The target was a putative oxidoreductase from bacteria, and the sequence used may be just one domain of it. The binder, a nanobody (VHH) of 112 residues, sat on a site formed by a helix, the loop and strand that follow it, and part of a second helix.

Target sequence: MSQPLSFVVLGATGGIGSELCRRLAAKGARLTIGGRNESKLAELAAELRAHAYVVDATQGDQVDRLFDEAIRVNGVIHGVAHCVGSLLLKPAHLTSDAEWSATLETNLTSAFFTVRAAARTMMRLGDL

Starting nanobody sequence: EVQLVESGGGLVQAGGSLRLSCVASGITIGNHMMAWYRQPPGNERDWVATILRSALTYADSVKGRFTVSRDNAKNTLYLQMNSLEPEDTATYYCWDNPNDIWGQGTLVTVSS

The two are predicted to dock like this:
């Protein structure tokens, strides 16, 4: 490969996220990985020599900072993977408003923050 | 200029202990992800231990014998190595993840 592609991966320490990170690294990609689990993140980053940042994807400013750091280190972002999610397995009549709101934040709002940060970054780099 | 300088290596008999230091200048290491690696003679560089904020992780070969820590007042990363074995002989390097910077290494030799 003549030059490495640069990817940002959120939810990098989950099952899907970690496997994706390993496959991208095996292809020579430069990775900026974000996740909440500090221990798993540290292990994955050391294994892959990835740039790692503790990120709560439900906090838009933390997602923005992850993208800023990816640009600082790599200069460019070629791809973004959002591997953040959780499953709420409760009967509807037993699910609280707070549990429902948290599910939406984790599964929907976090994805929006990732898409928004990616879009803003790509507009700064490519569409001038 | 950002620099990492390792020290504390040397010759030690099996069963002994050493403490390695990695002093950073040009950055504040704070809660950076930082790691220790080692390169045995004639081999590739192998991961040893990582600190990320307060999380500590270790290679299986050093668990229970090595401890990574840092002292932010001294801007220094440490590796305490206990119960050293001849297989621990290597040049030890520290790595600062956010800046992708390596130190020059410090040689540890463990004799039988």
């Amino acid at each position: 490969m003549s030059q490495p592609l640069s990817f940002v991966v959120l939810g990098a320490t989950g099952g899907i996220g970690s496997e994706l990170c390993r496959r991208l690294a095996a292809k020579g990609a430069r990775l900026t990985i974000g996740g909440r689990n500090e221990s798993k993140l540290a292990e994955l980053a050391a294994e892959l020599r990835a740039h790692a940042y503790v990120v709560d994807a439900t906090q838009g400013d933390q997602v923005d900072r992850l993208f800023d750091e990816a640009i600082r280190v790599n200069g460019v972002i070629h791809g973004v993977a959002h591997c953040v999610g959780s499953l709420l397995l409760k009967p509807a009549h037993l699910t609280s408003d707070a549990e429902w709101s948290a599910t939406l934040e984790t599964n929907l709002t976090s994805a929006f923050f990732t898409v928004r940060a990616a879009a803003r970054t790509m507009m700064r780099l490519g569409d001038l | 200029e950002v620099q990492l300088v390792e020290s504390g290596g040397g010759l030690v008999q099996a069963g002994g202990s050493l403490r390695l230091s990695c002093v950073a200048s040009g950055i504040t290491i704070g809660n950076h992800m930082m790691a220790w690696y080692r390169q045995p003679p004639g081999n590739e560089r192998d991961w040893v231990a990582t600190i990320l904020r307060s999380a500590l992780t270790y290679a299986d070969s050093v668990k229970g014998r090595f401890t990574v820590s840092r002292d932010n007042a001294k801007n220094t990363l440490y590796l305490q190595m206990n119960s050293l074995e001849p297989e621990d002989t290597a040049t030890y390097y520290c790595w600062d993840n956010p800046n992708d910077i390596w130190g020059q290494g410090t040689l540890v030799t463990v004799s039988s």

Numbering runs sequentially along each chain and follows no antibody scheme. All structures and outcomes described here were computed from a structural model, so they are plausible predictions that no measurement has verified.

In the starting design, the nanobody's CDR2 loop lay against the target helix from Glu38 to Glu43 and reached Val54 on the strand. Binder Met33 in CDR1 covered target Ala42, Ala45 and Ala46, and the framework residues Tyr37 and Trp47 also met Ala46. CDR3 ran along target Arg49 to Ala52 and reached Arg72. Each candidate added one mutation to the running best, which was initially the starting design.

## Candidate 1: N97Q

Binder Asn97, in CDR3, hydrogen-bonded to the backbone of target Ala50 and Ala52. It also rested against target His51 and bonded to it through its own backbone. N97Q kept the amide but lengthened the side chain by one carbon.

The calculation strongly disfavored this candidate and could not place it reliably on the target. Hydrogen bonds depend on distance and angle, so the extra carbon probably put the amide out of register.

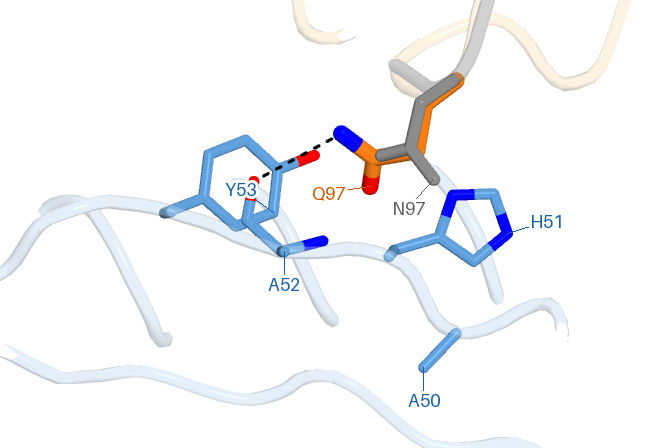
N97Q is shown with target Ala50, His51, Ala52 and Tyr53, with the old side chain in gray, the new one in orange and target residues in blue. In every panel, a dashed line is a polar contact in that particular model; some don't hold up in repeat predictions, and the text doesn't count them.

## Candidate 2: N97L

N97L exchanged the same asparagine, bonded to the backbone of target Ala50 and Ala52, for a nonpolar residue of similar size.

Leucine was heavily disfavored, and no trustworthy binding arrangement emerged. Its side chain cannot form hydrogen bonds, which suggests that filling the space was not enough beside the target's polar backbone.

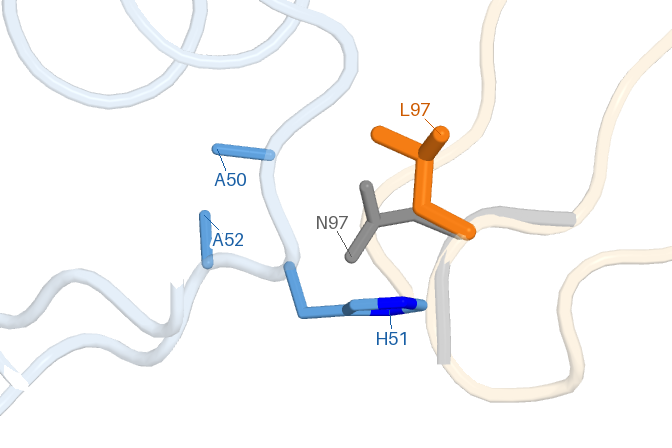
N97L is laid onto the earlier design's pose, beside target Ala50, His51 and Ala52.

## Candidate 3: N97W

N97W put a large aromatic ring system where the binder's small amide had met target Ala50, His51 and Ala52.

This candidate was disfavored by a wide margin, and its position on the target was uncertain. Tryptophan can stack with histidine, but it was probably too bulky to sit so close to the target's main chain.

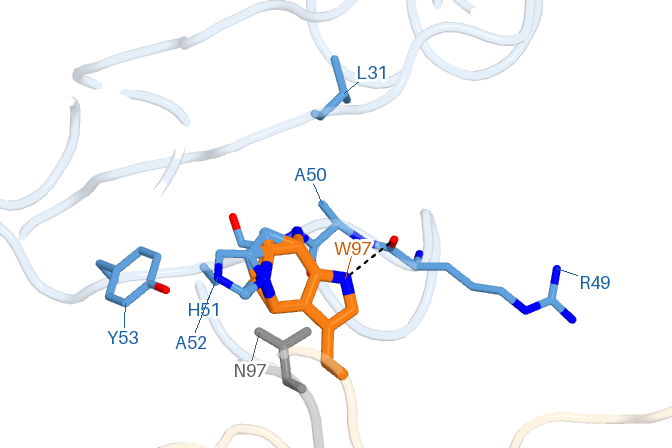
N97W is shown with target Leu31, Arg49, Ala50, His51, Ala52 and Tyr53.

## Candidate 4: S54F

Binder Ser54, in CDR2, only grazed target Glu38. S54F replaced its small polar side chain with a large hydrophobic one.

The calculation disfavored the mutation. With no dependable complex to inspect, the reason remained open, although a phenyl ring may have been a poor neighbor for a charged glutamate.

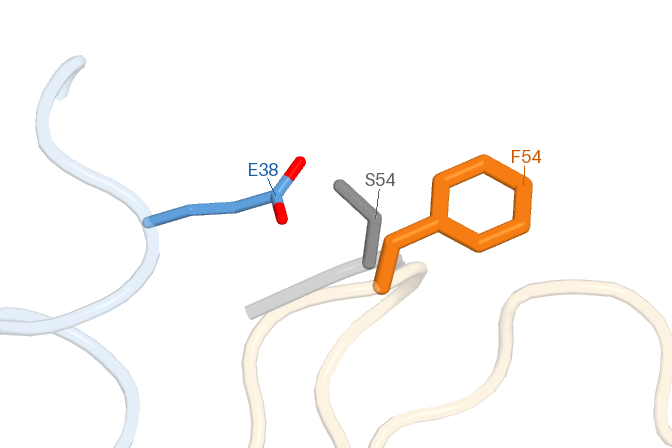
S54F is shown next to target Glu38.

## Candidate 5: L52E

Binder Leu52, in CDR2, bridged the target's helix and strand, touching Glu38, Leu41, Ala42 and Val54. L52E introduced a negative charge there.

The mutation was strongly disfavored, leaving the nanobody without a well-defined placement. A carboxylate would likely be costly to bury in this mostly nonpolar patch, and target Glu38 could have repelled it.

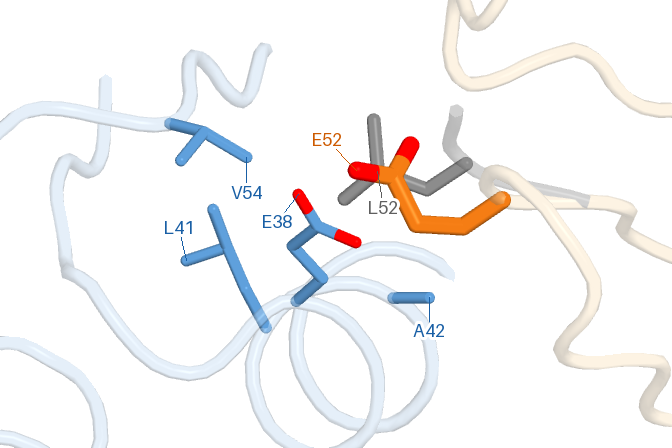
L52E is shown among target Glu38, Leu41, Ala42 and Val54.

## Candidate 6: T57V

Binder Thr57, in CDR2, lay against Ser39 and Glu43 of the target helix. T57V kept the branched shape while exchanging a hydroxyl for a methyl group.

The calculation favored this candidate, and it became the running best. Val57 retained the threonine's contacts and also reached target Ala42. The hydroxyl had shown no hydrogen bond to the target, so replacing it probably cost little while extending nonpolar contact along the helix.

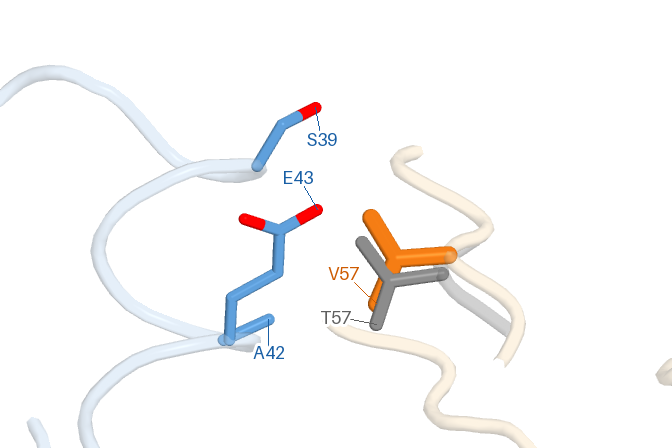
T57V is shown with target Ser39, Ala42 and Glu43.

## Candidate 7: N97Q

N97Q was now made in the design carrying Val57. Here binder Asn97 still bonded to the backbone of target Ala50 and Ala52 and, through its own backbone, to His51.

Glutamine was disfavored relative to the running best. It touched target His51 and Ala52 and kept the bond to Ala52, but the bonds to Ala50 and His51 were gone. Elsewhere, binder Met33 lost touch with target Ala42, binder Tyr37 lost its bond to Ala46, and binder Val57 parted from Ser39. The longer side chain may have nudged the whole nanobody out of position.

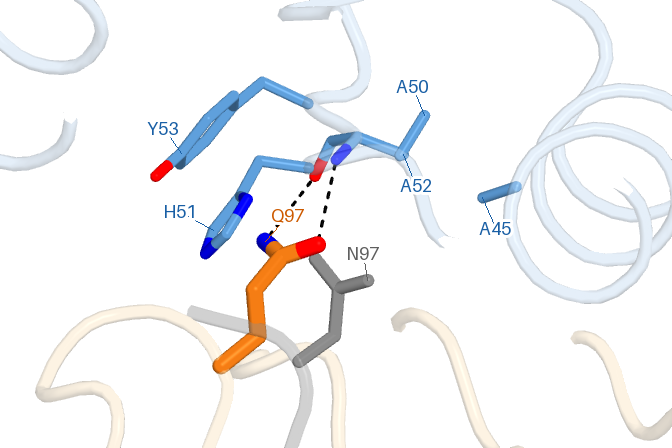
N97Q is shown with target Ala45, Ala50, His51, Ala52 and Tyr53.

## Candidate 8: N99Y

Binder Asn99, in CDR3, made only glancing contact with target Arg72. N99Y placed an aromatic ring at that spot.

The candidate was disfavored, even though Tyr99 settled against Arg72. The contacts did not explain this result, a reminder that added contact need not improve a design.

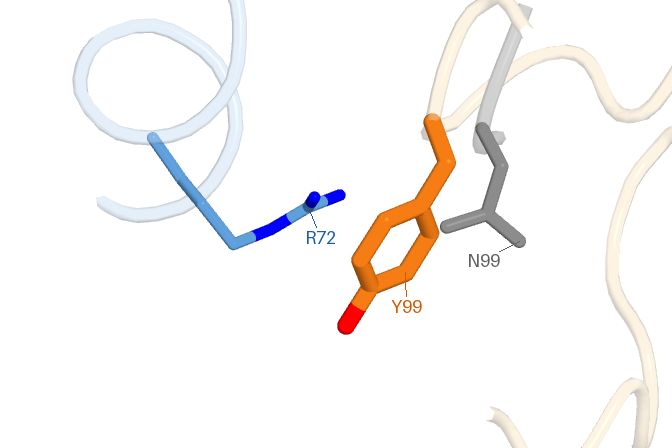
N99Y is shown beside target Arg72.

## Candidate 9: R53F

Binder Arg53, in CDR2, formed a salt bridge with target Glu38 and leaned on both that residue and target Val54. R53F substituted an uncharged ring.

The calculation heavily disfavored phenylalanine and found no convincing way to seat the nanobody. A ring might suit the valine, but it cannot pair with the glutamate's charge, so the loss of the salt bridge was a likely cause.

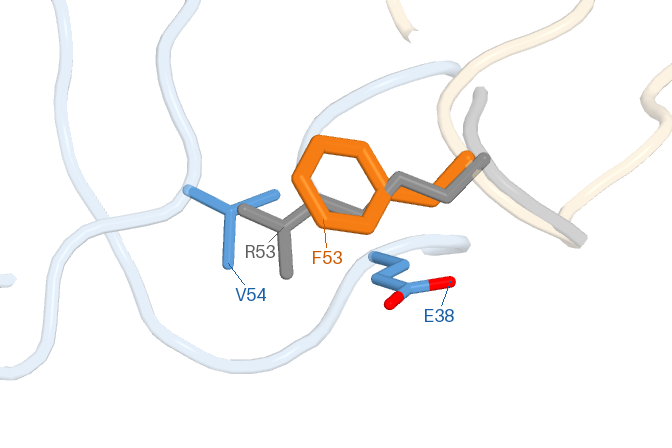
R53F is shown with target Glu38 and Val54.

## Candidate 10: N97D

N97D preserved the shape of binder Asn97 but converted its amide, which bonded to the backbone of target Ala50 and Ala52, into a carboxylate.

This small change was strongly disfavored. Asp97 touched and hydrogen-bonded to target His51 and still bonded to the Ala52 backbone, but no longer to Ala50. Binder Met33 traded target Ala42 for Ala52. Target Glu38 gained a hydrogen bond from binder Ser54, while losing its contact with Leu52 and its salt bridge with Arg53.

An amide both donates and accepts hydrogen bonds, whereas a carboxylate only accepts. Losing the donor may have unsettled CDR3 and, with it, distant parts of the interface.

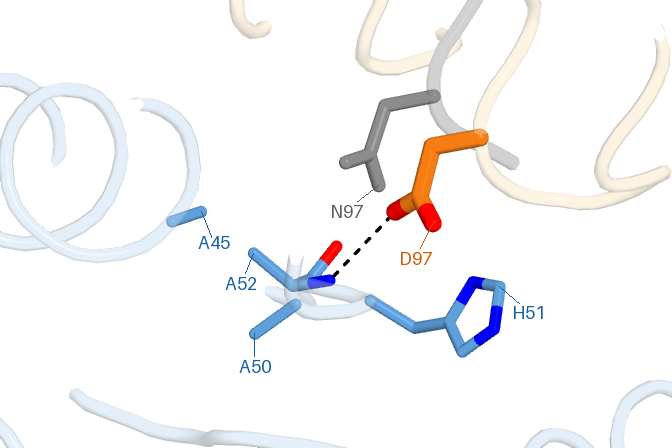
N97D is shown with target Ala45, Ala50, His51 and Ala52.

## Candidate 11: T50F

Binder Thr50, in CDR2, rested on target Ala42. T50F put a much larger, nonpolar side chain opposite this alanine-rich face of the helix.

The mutation was disfavored by a large margin, and the modelled complex was unreliable. Alanines let a partner approach closely, so there was probably no room for the ring.

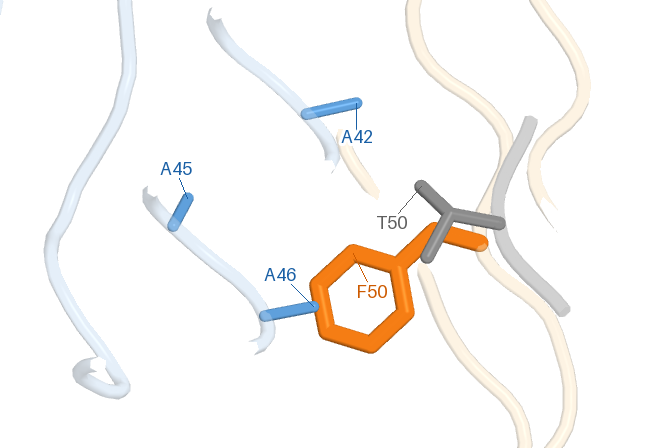
T50F is shown with target Ala42, Ala45 and Ala46.

## Candidate 12: N97H

N97H placed an imidazole ring, able to donate and accept hydrogen bonds, where binder Asn97 had bonded to target Ala50, His51 and Ala52.

The calculation strongly disfavored histidine and left the binding arrangement unresolved. Having both a donor and an acceptor was apparently insufficient when they came on a bulkier ring with different geometry.

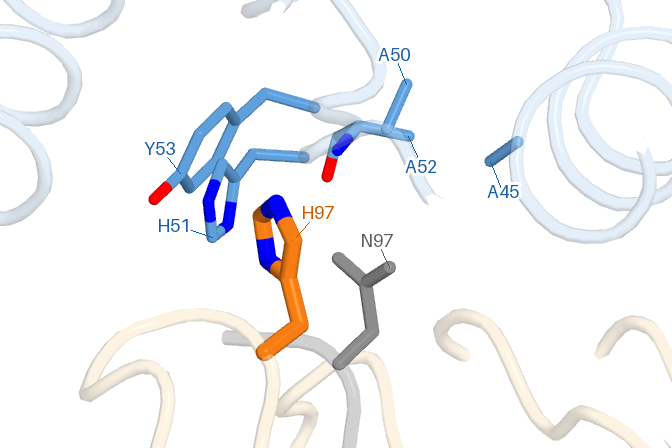
N97H is shown with target Ala45, Ala50, His51, Ala52 and Tyr53.

## Candidate 13: S54N

S54N changed binder Ser54, which brushed target Glu38, to a somewhat larger polar residue.

The candidate was neither favored nor disfavored, so the running best kept its serine. Asn54 had the same marginal contact with Glu38. Taken with S54F, this suggested a peripheral position that tolerated a small polar group better than a large ring.

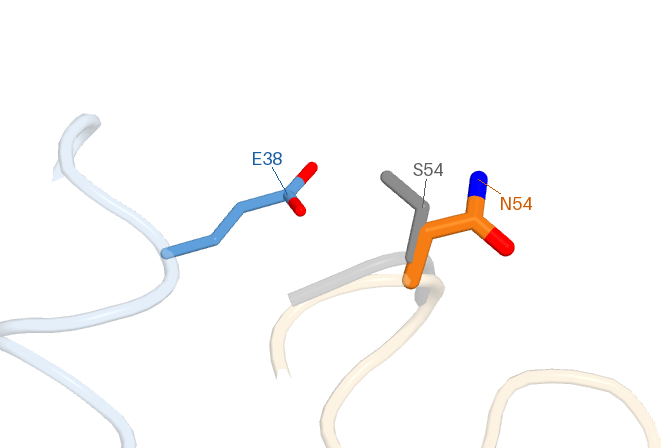
S54N is shown next to target Glu38.

## Candidate 14: D100Q

Binder Asp100, in CDR3, sat against target His51. D100Q removed its negative charge and lengthened the side chain.

Glutamine was favored by the calculation and was carried forward with Val57 in the new running best. Gln100 stayed on His51 and also reached target Val73 in the second helix. Binder Arg45, in the framework, gained a backbone hydrogen bond to target Arg49, while Asn97 lost its backbone bond to His51. The longer reach plausibly helped, although its effect could not be separated from that of removing the charge.

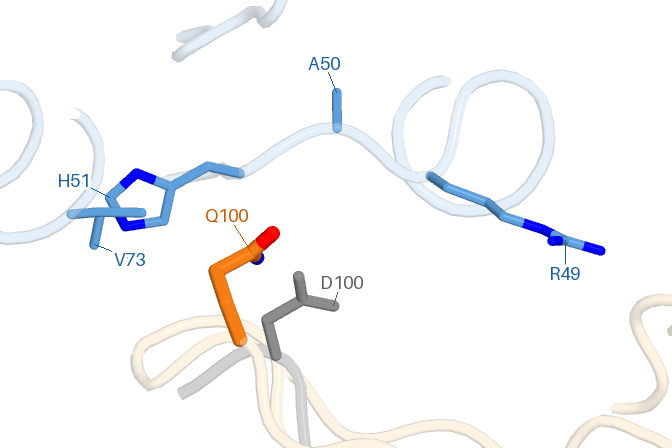
D100Q is shown with target Arg49, Ala50, His51 and Val73.

## Candidate 15: L52K

Binder Leu52 still contacted target Glu38, Leu41, Ala42 and Val54. L52K brought in a long, flexible side chain with a positive tip.

Lysine was heavily disfavored, and no reliable complex was obtained. The chance to pair with Glu38 apparently did not compensate for losing leucine. Since both charges fared badly here, the nonpolar character of the patch was a likelier explanation than repulsion alone.

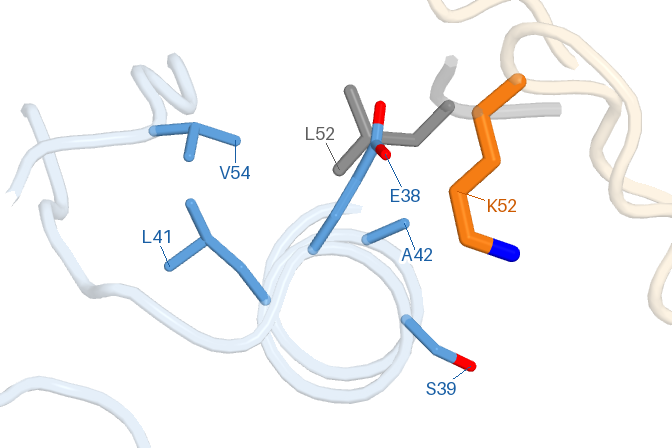
L52K is shown among target Glu38, Ser39, Leu41, Ala42 and Val54.

## Candidate 16: N97T

In the running best, binder Asn97 bonded to the backbone of target Ala50 and Ala52 and lay against His51. N97T substituted a shorter, branched side chain bearing a hydroxyl.

The calculation strongly disfavored threonine and could not position the nanobody with any certainty. A hydroxyl so near the binder's main chain probably could not span the backbone groups that the amide had reached.

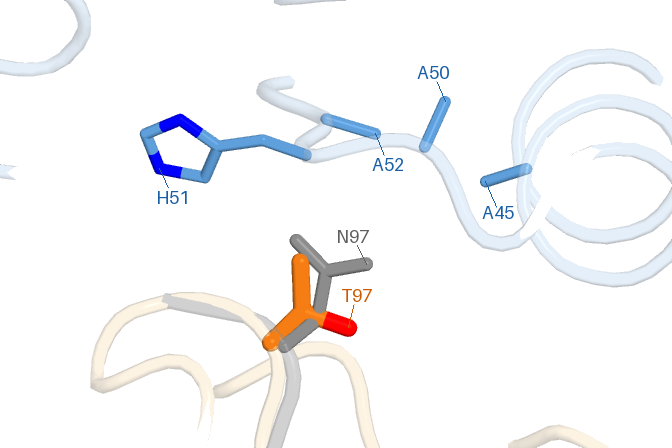
N97T is laid onto the earlier design's pose, beside target Ala45, Ala50, His51 and Ala52.

## Candidate 17: L52I

L52I kept the size and hydrophobicity of binder Leu52, which touched target Glu38, Leu41, Ala42 and Val54, but moved its branch point nearer the backbone.

Isoleucine was disfavored, though less severely than the charged replacements had been. It retained contact with target Glu38 and Val54 but missed Leu41 and Ala42, and binder Tyr37 lost contact with target Arg49. Shape therefore seemed to matter here as well as hydrophobicity.

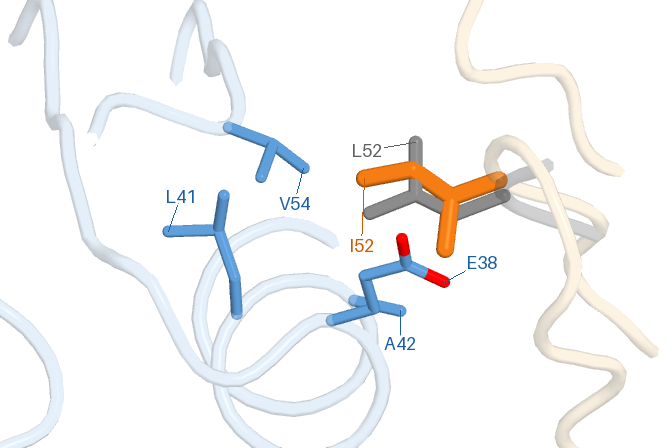
L52I is shown among target Glu38, Leu41, Ala42 and Val54.

## The resulting design and its lessons

The overall best was candidate 14, which carried T57V and D100Q. The calculation strongly favored it over the starting design, and its interface was predicted with moderate confidence.

Final nanobody sequence: EVQLVESGGGLVQAGGSLRLSCVASGITIGNHMMAWYRQPPGNERDWVATILRSALVYADSVKGRFTVSRDNAKNTLYLQMNSLEPEDTATYYCWDNPNQIWGQGTLVTVSS

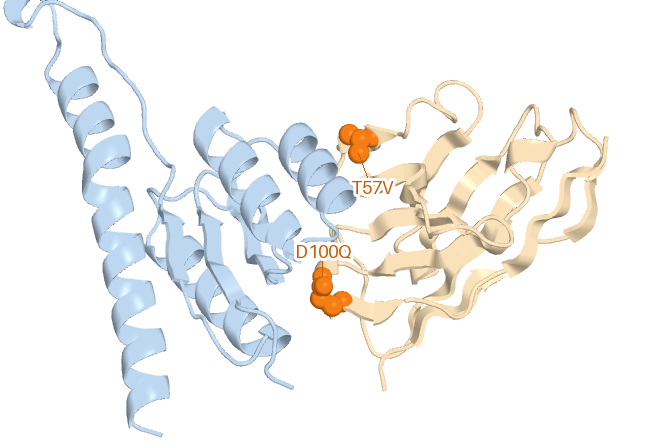
The whole final complex is shown with the target in pale blue, the binder in pale orange and the changed side chains, Val57 and Gln100, as orange spheres.

The predictions favored a binder that matched the target's backbone through CDR3 and its helix and neighboring strand through CDR2. Binder position 97 called for asparagine, whose short amide bonded to target Ala50 and Ala52, and every replacement tried there was disfavored. Position 52 was best served by leucine, against target Leu41, Ala42 and Val54, and position 53 by arginine, paired with target Glu38. Around these apparent anchors, the predictions preferred modest adjustments: a small nonpolar valine at binder position 57, reaching target Ala42, and a longer, neutral glutamine at position 100, reaching target Val73.

The same predictions argued against either charge at binder position 52, against giving up the salt bridge at 53, and against changing the length or chemistry of the amide at 97. Aromatic rings were disfavored wherever they were introduced, at binder positions 50, 53, 54, 97 and 99. On this surface, the calculation favored close fit and well-matched polar groups over added bulk.